A nanobody against a Sinorhizobium/Ensifer phosphopantetheine-binding protein

The starting design was a nanobody that set all three CDR loops against a mostly helical face of its target, a phosphopantetheine-binding protein from the Sinorhizobium/Ensifer group. All structures and binding effects described here were computed, not measured.

Target sequence: MADAAELMPERILARKYAMEIVEAILGNHPDSLDDTFEALGADSVDFIAIEIEVEEISGQEIEAGTFQGTTVGDLAAFIEERLS

Starting nanobody: QVQLQESGGGLVQAGGSLRLSCAASERTRSPKIMGWFRQGPGKEREFAAAIDLVVDTTYYADSVKGRFTISRDNDKNTVYLQMNSLKPDDTAVYYCAATRRIIVDGILKEKDVKYWGQGTQVTVSS

Here is the predicted structure of the unmutated complex.
């Protein structure tokens, strides 16, 4: 175990990173995990950028179009699956 | 080219304190993790401490736990290593390290580091 006060559960870490990625790419901090990418104004270029960010933070290769989720919470689950 | 700039190294008596700083250049995409490795004379470079800048979680090697504290500036991309109760065994070149890869196992692995500083010498005399 690392010396941190307490290790953050992977699910919580993935949710926080999903929020960070959405804010960085789309420009707005989501109000909740239920916010949709449609409501946040994401387009196809944004989804490519999102997948590149997940690839980078996870170290796993991701082919374009692999992420099929519609909400920020779906992105959090997508990230969590790749935190092996 | 991405640059990490360390400062704060030097010579100190055993039991003393030093504070290291590391700033990432403005041209760098914001790192997710910043931290410190150290390499003592005749030794392999080893992890010392790291902070996750997204969630503010800190990580320490057992050898420095309780004596070193990593922190960050709210201006982002600058981290500090407060080193207290220094021992001669802490003598090393300290390297700032940064990555955009998440830590999930409690340590920053050398293979996951994307950017390295040039290193700053810390010498602890008895």
């Amino acid at each position: 175990m690392a010396d941190a006060a307490e290790l953050m559960p992977e699910r919580i870490l993935a949710r926080k990173y999903a929020m960070e990625i959405v804010e960085a790419i789309l420009g707005n901090h989501p109000d909740s995990l239920d916010d949709t990418f449609e409501a946040l104004g994401a387009d196809s270029v944004d989804f490519i950028a999102i997948e590149i960010e997940v690839e980078e933070i996870s170290g796993q290769e991701i082919e374009a179009g692999t992420f099929q989720g519609t909400t920020v919470g779906d992105l959090a689950a997508f990230i969590e699956e790749r935190l092996s | 080219q991405v640059q990490l700039q360390e400062s704060g190294g030097g010579l100190v008596q055993a039991g003393g304190s030093l504070r290291l700083s590391c700033a990432a250049s403005e041209r760098t995409r914001s790192p997710k993790i910043m931290g410190w490795f150290r390499q003592g004379p005749g030794k392999e470079r080893e992890f010392a401490a790291a902070i996750d800048l997204v969630v503010d979680t800190t990580y320490y090697a057992d050898s420095v736990k309780g004596r070193f504290t990593i922190s960050r500036d709210n201006d982002k991309n600058t981290v500090y290593l407060q080193m207290n109760s220094l021992k001669p065994d802490d003598t090393a070149v300290y390297y700032c390290a940064a990555t955009r890869r998440i830590i999930v196992d409690g340590i920053l692995k050398e293979k996951d580091v994307k950017y390295w500083g040039q290193g700053t010498q810390v010498t602890v005399s008895s």

Numbering runs sequentially along each chain, not by an antibody scheme, and residues are the nanobody's unless marked as the target's.

R29 in CDR1 and R100 in CDR3 formed salt bridges with target E53 and E56, and K114 also paired with the latter. Around target Y17 gathered K32 from CDR1, and V54 and a hydrogen-bonding D52 from CDR2. I102 in CDR3 lay against target L13, Y17 and I57, with a backbone hydrogen bond to that isoleucine. V55 covered target M8, L13 and K16, while Y59 met target L7 and V104 met target L83.

The first mutant, K32R with I102F, was a far poorer predicted binder. Both original side chains had rested on target Y17 and I57, and the mutant could not be placed reliably. Larger groups may have crowded this shared surface.

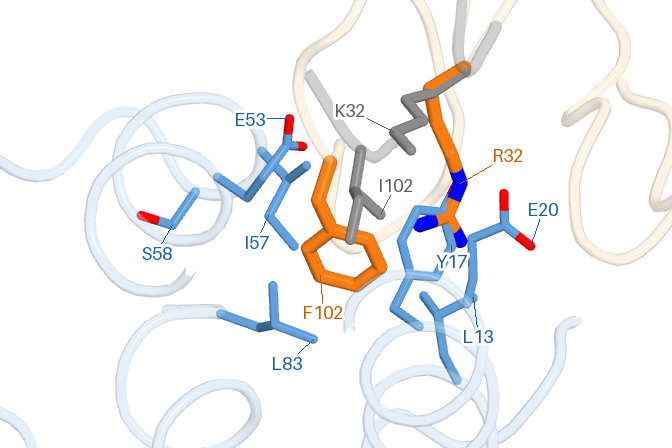
I102F and K32R are overlaid on the earlier pose near target L13, Y17 and I57, with old side chains gray, new ones orange and target residues blue. Dashes in these pictures mark polar contacts in a single prediction; the discussion ignores those that don't recur across predictions.

R100D with I103N ranked far lower and had no dependable pose. I103 had only grazed target L13, whereas R100 had paired with target E53 and E56, so repulsion between the new aspartate and those glutamates was a plausible cause.

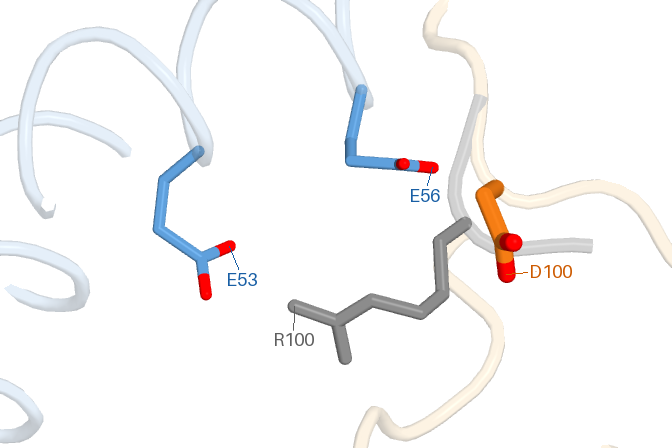
R100D is shown with target E53 and E56.

I33Y with G106A brought a large predicted loss. I33 had scarcely reached target Y17, and G106 had skimmed target A2 and L7. Such marginal contacts did not explain why the binding arrangement became uncertain.

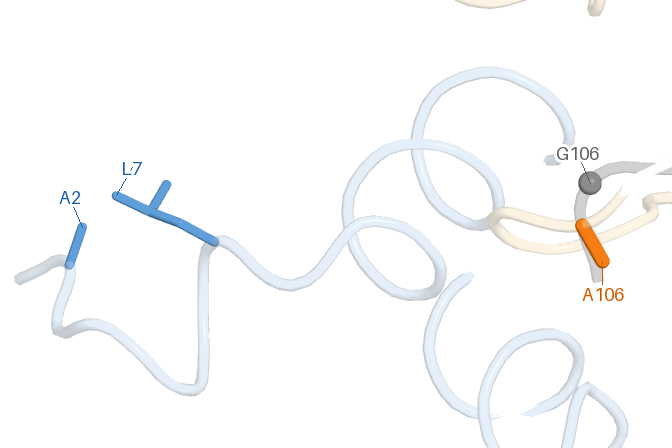
G106A appears beside target A2 and L7.

T57V, R101K and G106L together ranked higher and became the running best. L106 in CDR3 settled against target L7, while I102 gained contact with target L83 and V104 with target E10. V57 in CDR2 stayed peripheral, and K101 gave up the arginine's packing on target S58 and G59 and its hydrogen bond to that serine's backbone. The added packing may have outweighed this, though no substitution was tested alone.

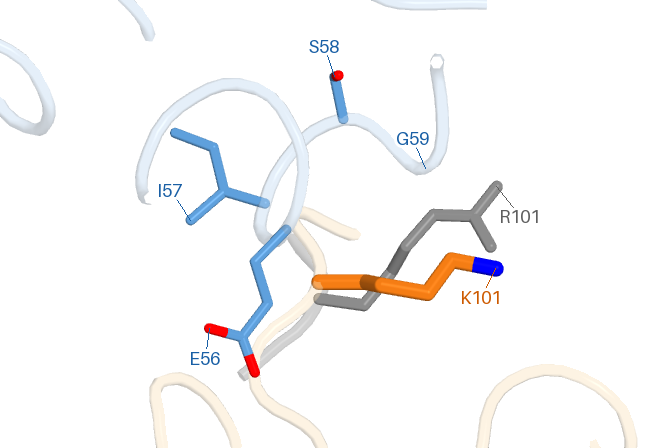
R101K is drawn with target E56, I57, S58 and G59.

D52T, V57T and L106V were strongly disfavored by the calculation relative to the new running best. No trustworthy complex emerged. Disturbing the D52 hydrogen bond to target Y17, or shortening the side chain that reached target L7, could have contributed.

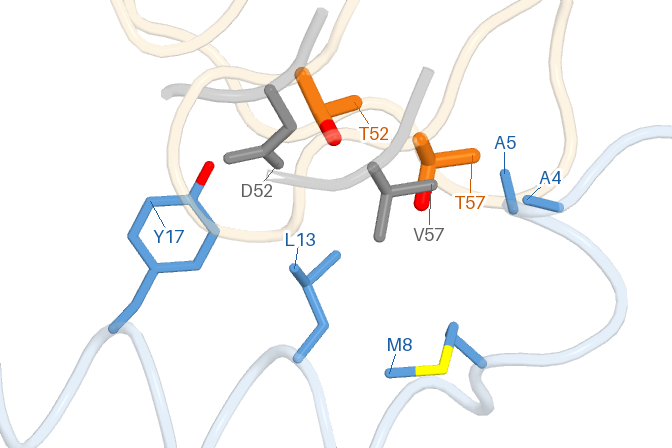
D52T and V57T are shown near target M8, L13 and Y17.

R29K with D52N also ranked far lower, leaving the pose unresolved. Both look conservative, but lysine lacks the broad guanidinium group with which R29 spanned target E53 and E56, and asparagine removes the charge from the hydrogen-bond partner of target Y17.

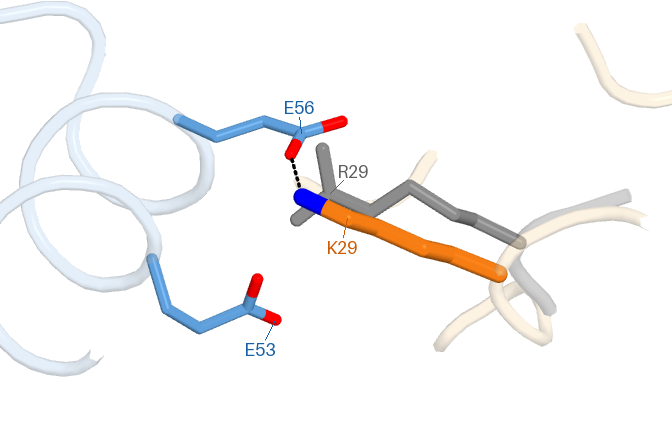
R29K appears with target E53 and E56.

With K32Y and V54F, the modelled interaction became much weaker. In the running best, K32 touched target Y17 and I57 and formed a salt bridge with target E53, while V54 sat against target Y17 and E20. The new rings may have been too bulky together, but there was no reliable structure to check.

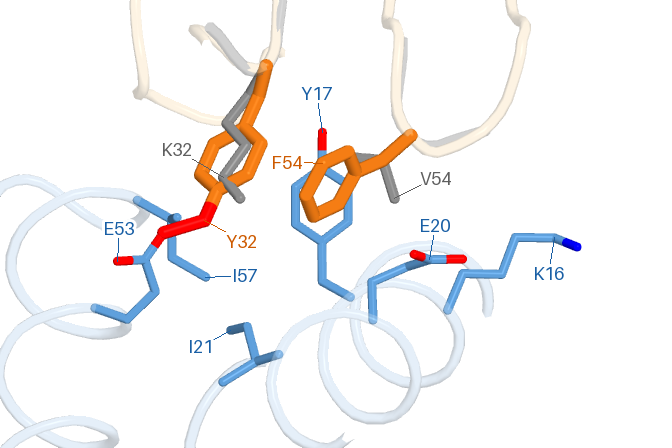
K32Y and V54F are drawn among target Y17, E20, E53 and I57.

R100N with D105Y was a poorer predicted binder. N100 hydrogen-bonded to target E56 but lost the salt bridges to target E53 and E56, and Y105 found no stable partner where D105 had brushed target L7. V104 also left target E10. New packing by V55 and K101 apparently did not compensate.

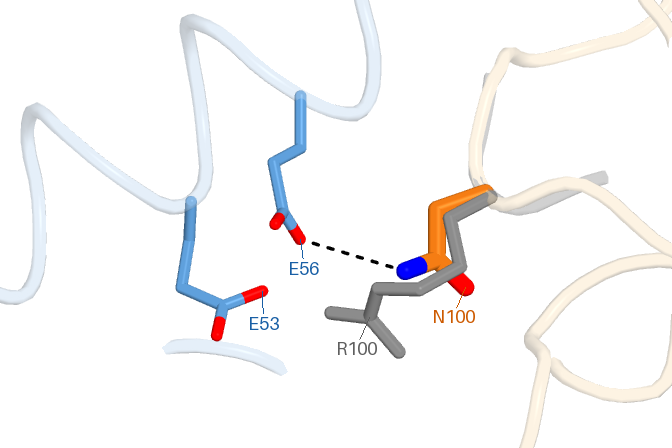
R100N is shown beside target E53 and E56.

D52T, T58D and L106Y produced a large predicted loss, with no credible placement. T58 in CDR2 had hardly met target D3, so the more evident risks were altering D52 at target Y17 and L106 at target L7, although extra negative charge may also suit this acidic target poorly.

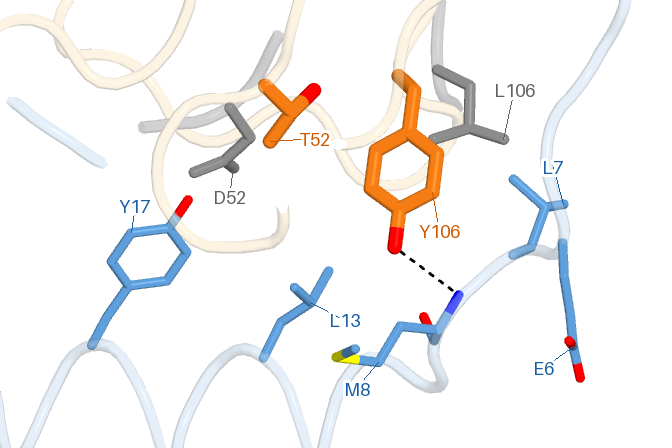
L106Y and D52T appear near target L7, M8, L13 and Y17.

D52L, V54P and T58Y ranked far lower and gave no settled pose. Leucine cannot reproduce the aspartate's hydrogen bond to target Y17, and proline may have reshaped CDR2 where V54 had met target Y17 and E20.

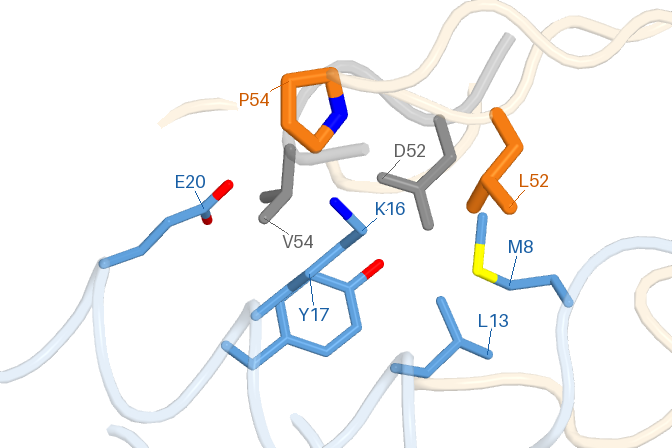
D52L and V54P are drawn with target L13, K16, Y17 and E20.

The calculation strongly disfavored R29L, V57L and R100K. L29 barely reached target E53, and K100 kept a salt bridge only to target E56. L57 gained packing against target M8, but this seemed a poor exchange for the arginines' hold on both glutamates.

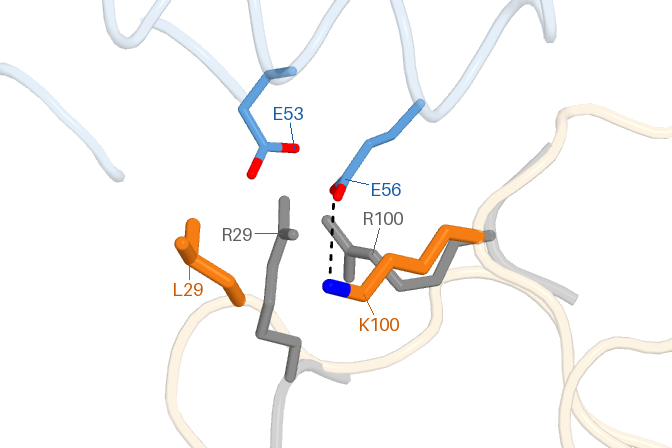
R100K and R29L are shown with target E53 and E56.

R29H with L106T made a far poorer predicted binder. Neither new side chain held a steady contact, so the position 29 salt bridges and the position 106 packing on target L7 disappeared. Histidine, shorter than arginine and mostly neutral, was probably ill suited to the acidic patch.

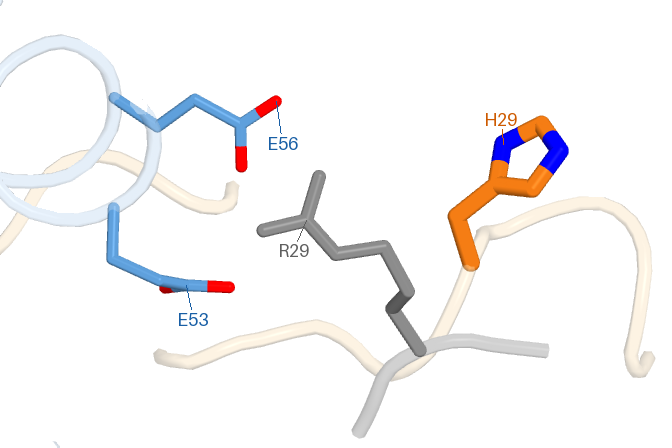
R29H appears alongside target E53 and E56.

K32Y with L106G gave a predicted gain and became the running best. Y32 kept the packing on target Y17 and I57 and replaced the salt bridge to target E53 with a hydrogen bond. The restored G106 only skimmed target L7, and K101 now lay against target S58 and G59, while R100 and V104 lost some packing. A ring tipped with a hydroxyl plausibly suited this partly nonpolar, partly acidic site. The earlier loss with K32Y therefore seemed to depend on its company, V54F or the retained L106.

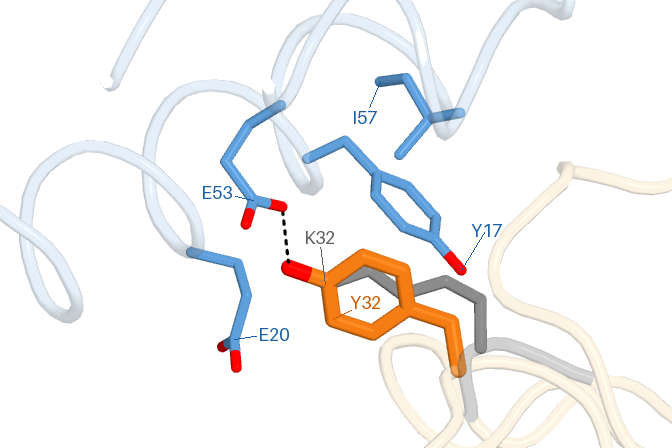
K32Y is drawn with target Y17, E20, E53 and I57.

Against that design, R29K, K101L and V104I ranked far lower. The original residues had engaged target E53 and E56, target S58 and G59, and target L83, respectively. Without a reliable pose the cause stayed open, though R29K had again accompanied a large loss.

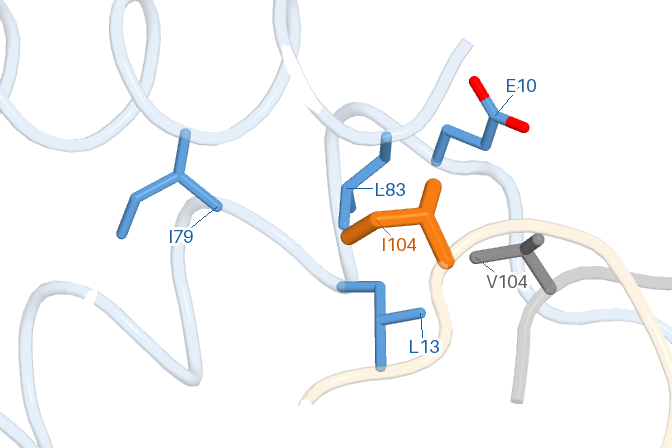
V104I is overlaid on the earlier pose near target E10, L13, I79 and L83.

Y32F, D52G and G106N greatly weakened the modelled interaction and left its geometry uncertain. The first two removed the groups that hydrogen-bonded to target E53 and Y17, which may have mattered more than the change at peripheral G106.

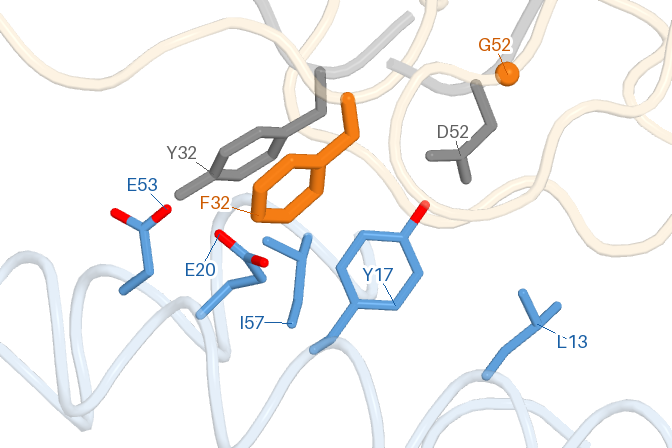
Y32F and D52G are shown among target L13, Y17, E53 and I57.

Y32F, V54A and K101R were also strongly disfavored. F32 made no lasting contact, and A54 kept target Y17 but lost target E20, whereas R101 packed much as lysine had. R29 also lost target E56, and I102 lost target L13. The tyrosine hydroxyl may have helped to seat the ring, though its effect was not isolated.

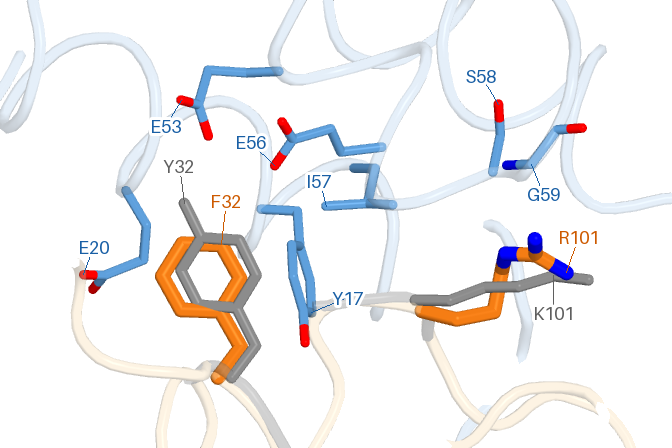
K101R and Y32F appear with target Y17, E53, I57, S58 and G59.

V57Q with I102H brought a large predicted loss. Yet Q57 reached target L7 and hydrogen-bonded to the backbone of target M8, and H102 kept the isoleucine's contacts while adding target L83. Meanwhile D52, K101 and V104 lost packing on target Y17, S58 and L83, respectively. Burying polar histidine on a largely nonpolar surface may have carried a cost that contact alone does not reveal.

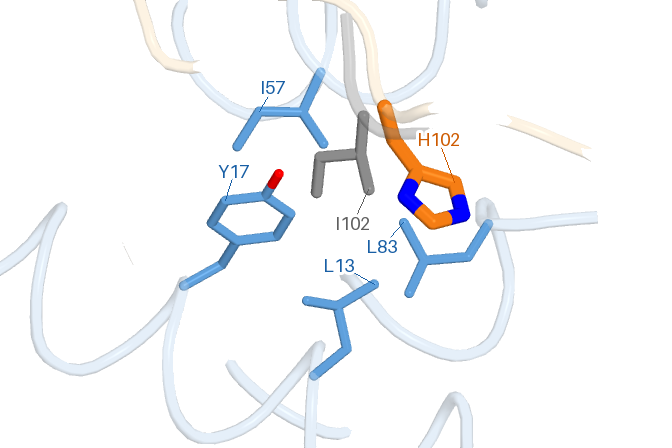
I102H is drawn with target L13, Y17, I57 and L83.

The best design overall carried K32Y, T57V and R101K, with glycine restored at 106, and was a far better predicted binder than the start.

Final nanobody: QVQLQESGGGLVQAGGSLRLSCAASERTRSPYIMGWFRQGPGKEREFAAAIDLVVDVTYYADSVKGRFTISRDNDKNTVYLQMNSLKPDDTAVYYCAATRKIIVDGILKEKDVKYWGQGTQVTVSS

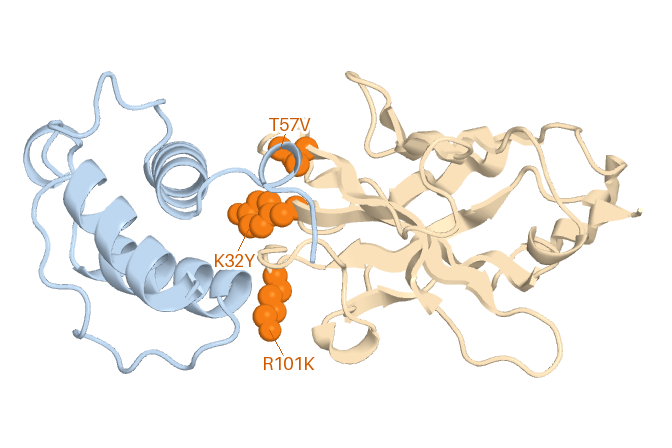
The final complex shows the target in pale blue and the nanobody in pale orange, with side chains that differ from the start as orange spheres.

For this target, the predictions favored arginines at 29 and 100 to span target E53 and E56. Around target Y17 they favored tyrosine at 32, a hydrogen-bonding aspartate at 52 and a compact valine at 54. Isoleucine at 102 covered target L13, Y17 and I57, supported by valines at 55 and 104, although 55 was never varied. V57 and K101 arrived together, so their separate value remained unknown, and packing from position 106 was dispensable.

The calculation disfavored mutants that shortened, neutralized or reversed the charge of the arginines at 29 and 100, replaced D52 or V54, removed the Y32 hydroxyl, or put a ring at 102. Because every mutant combined substitutions, these preferences are inferences, but they suggest that new contacts at the edge are unlikely to repay disturbing the salt bridges or the cluster around target Y17.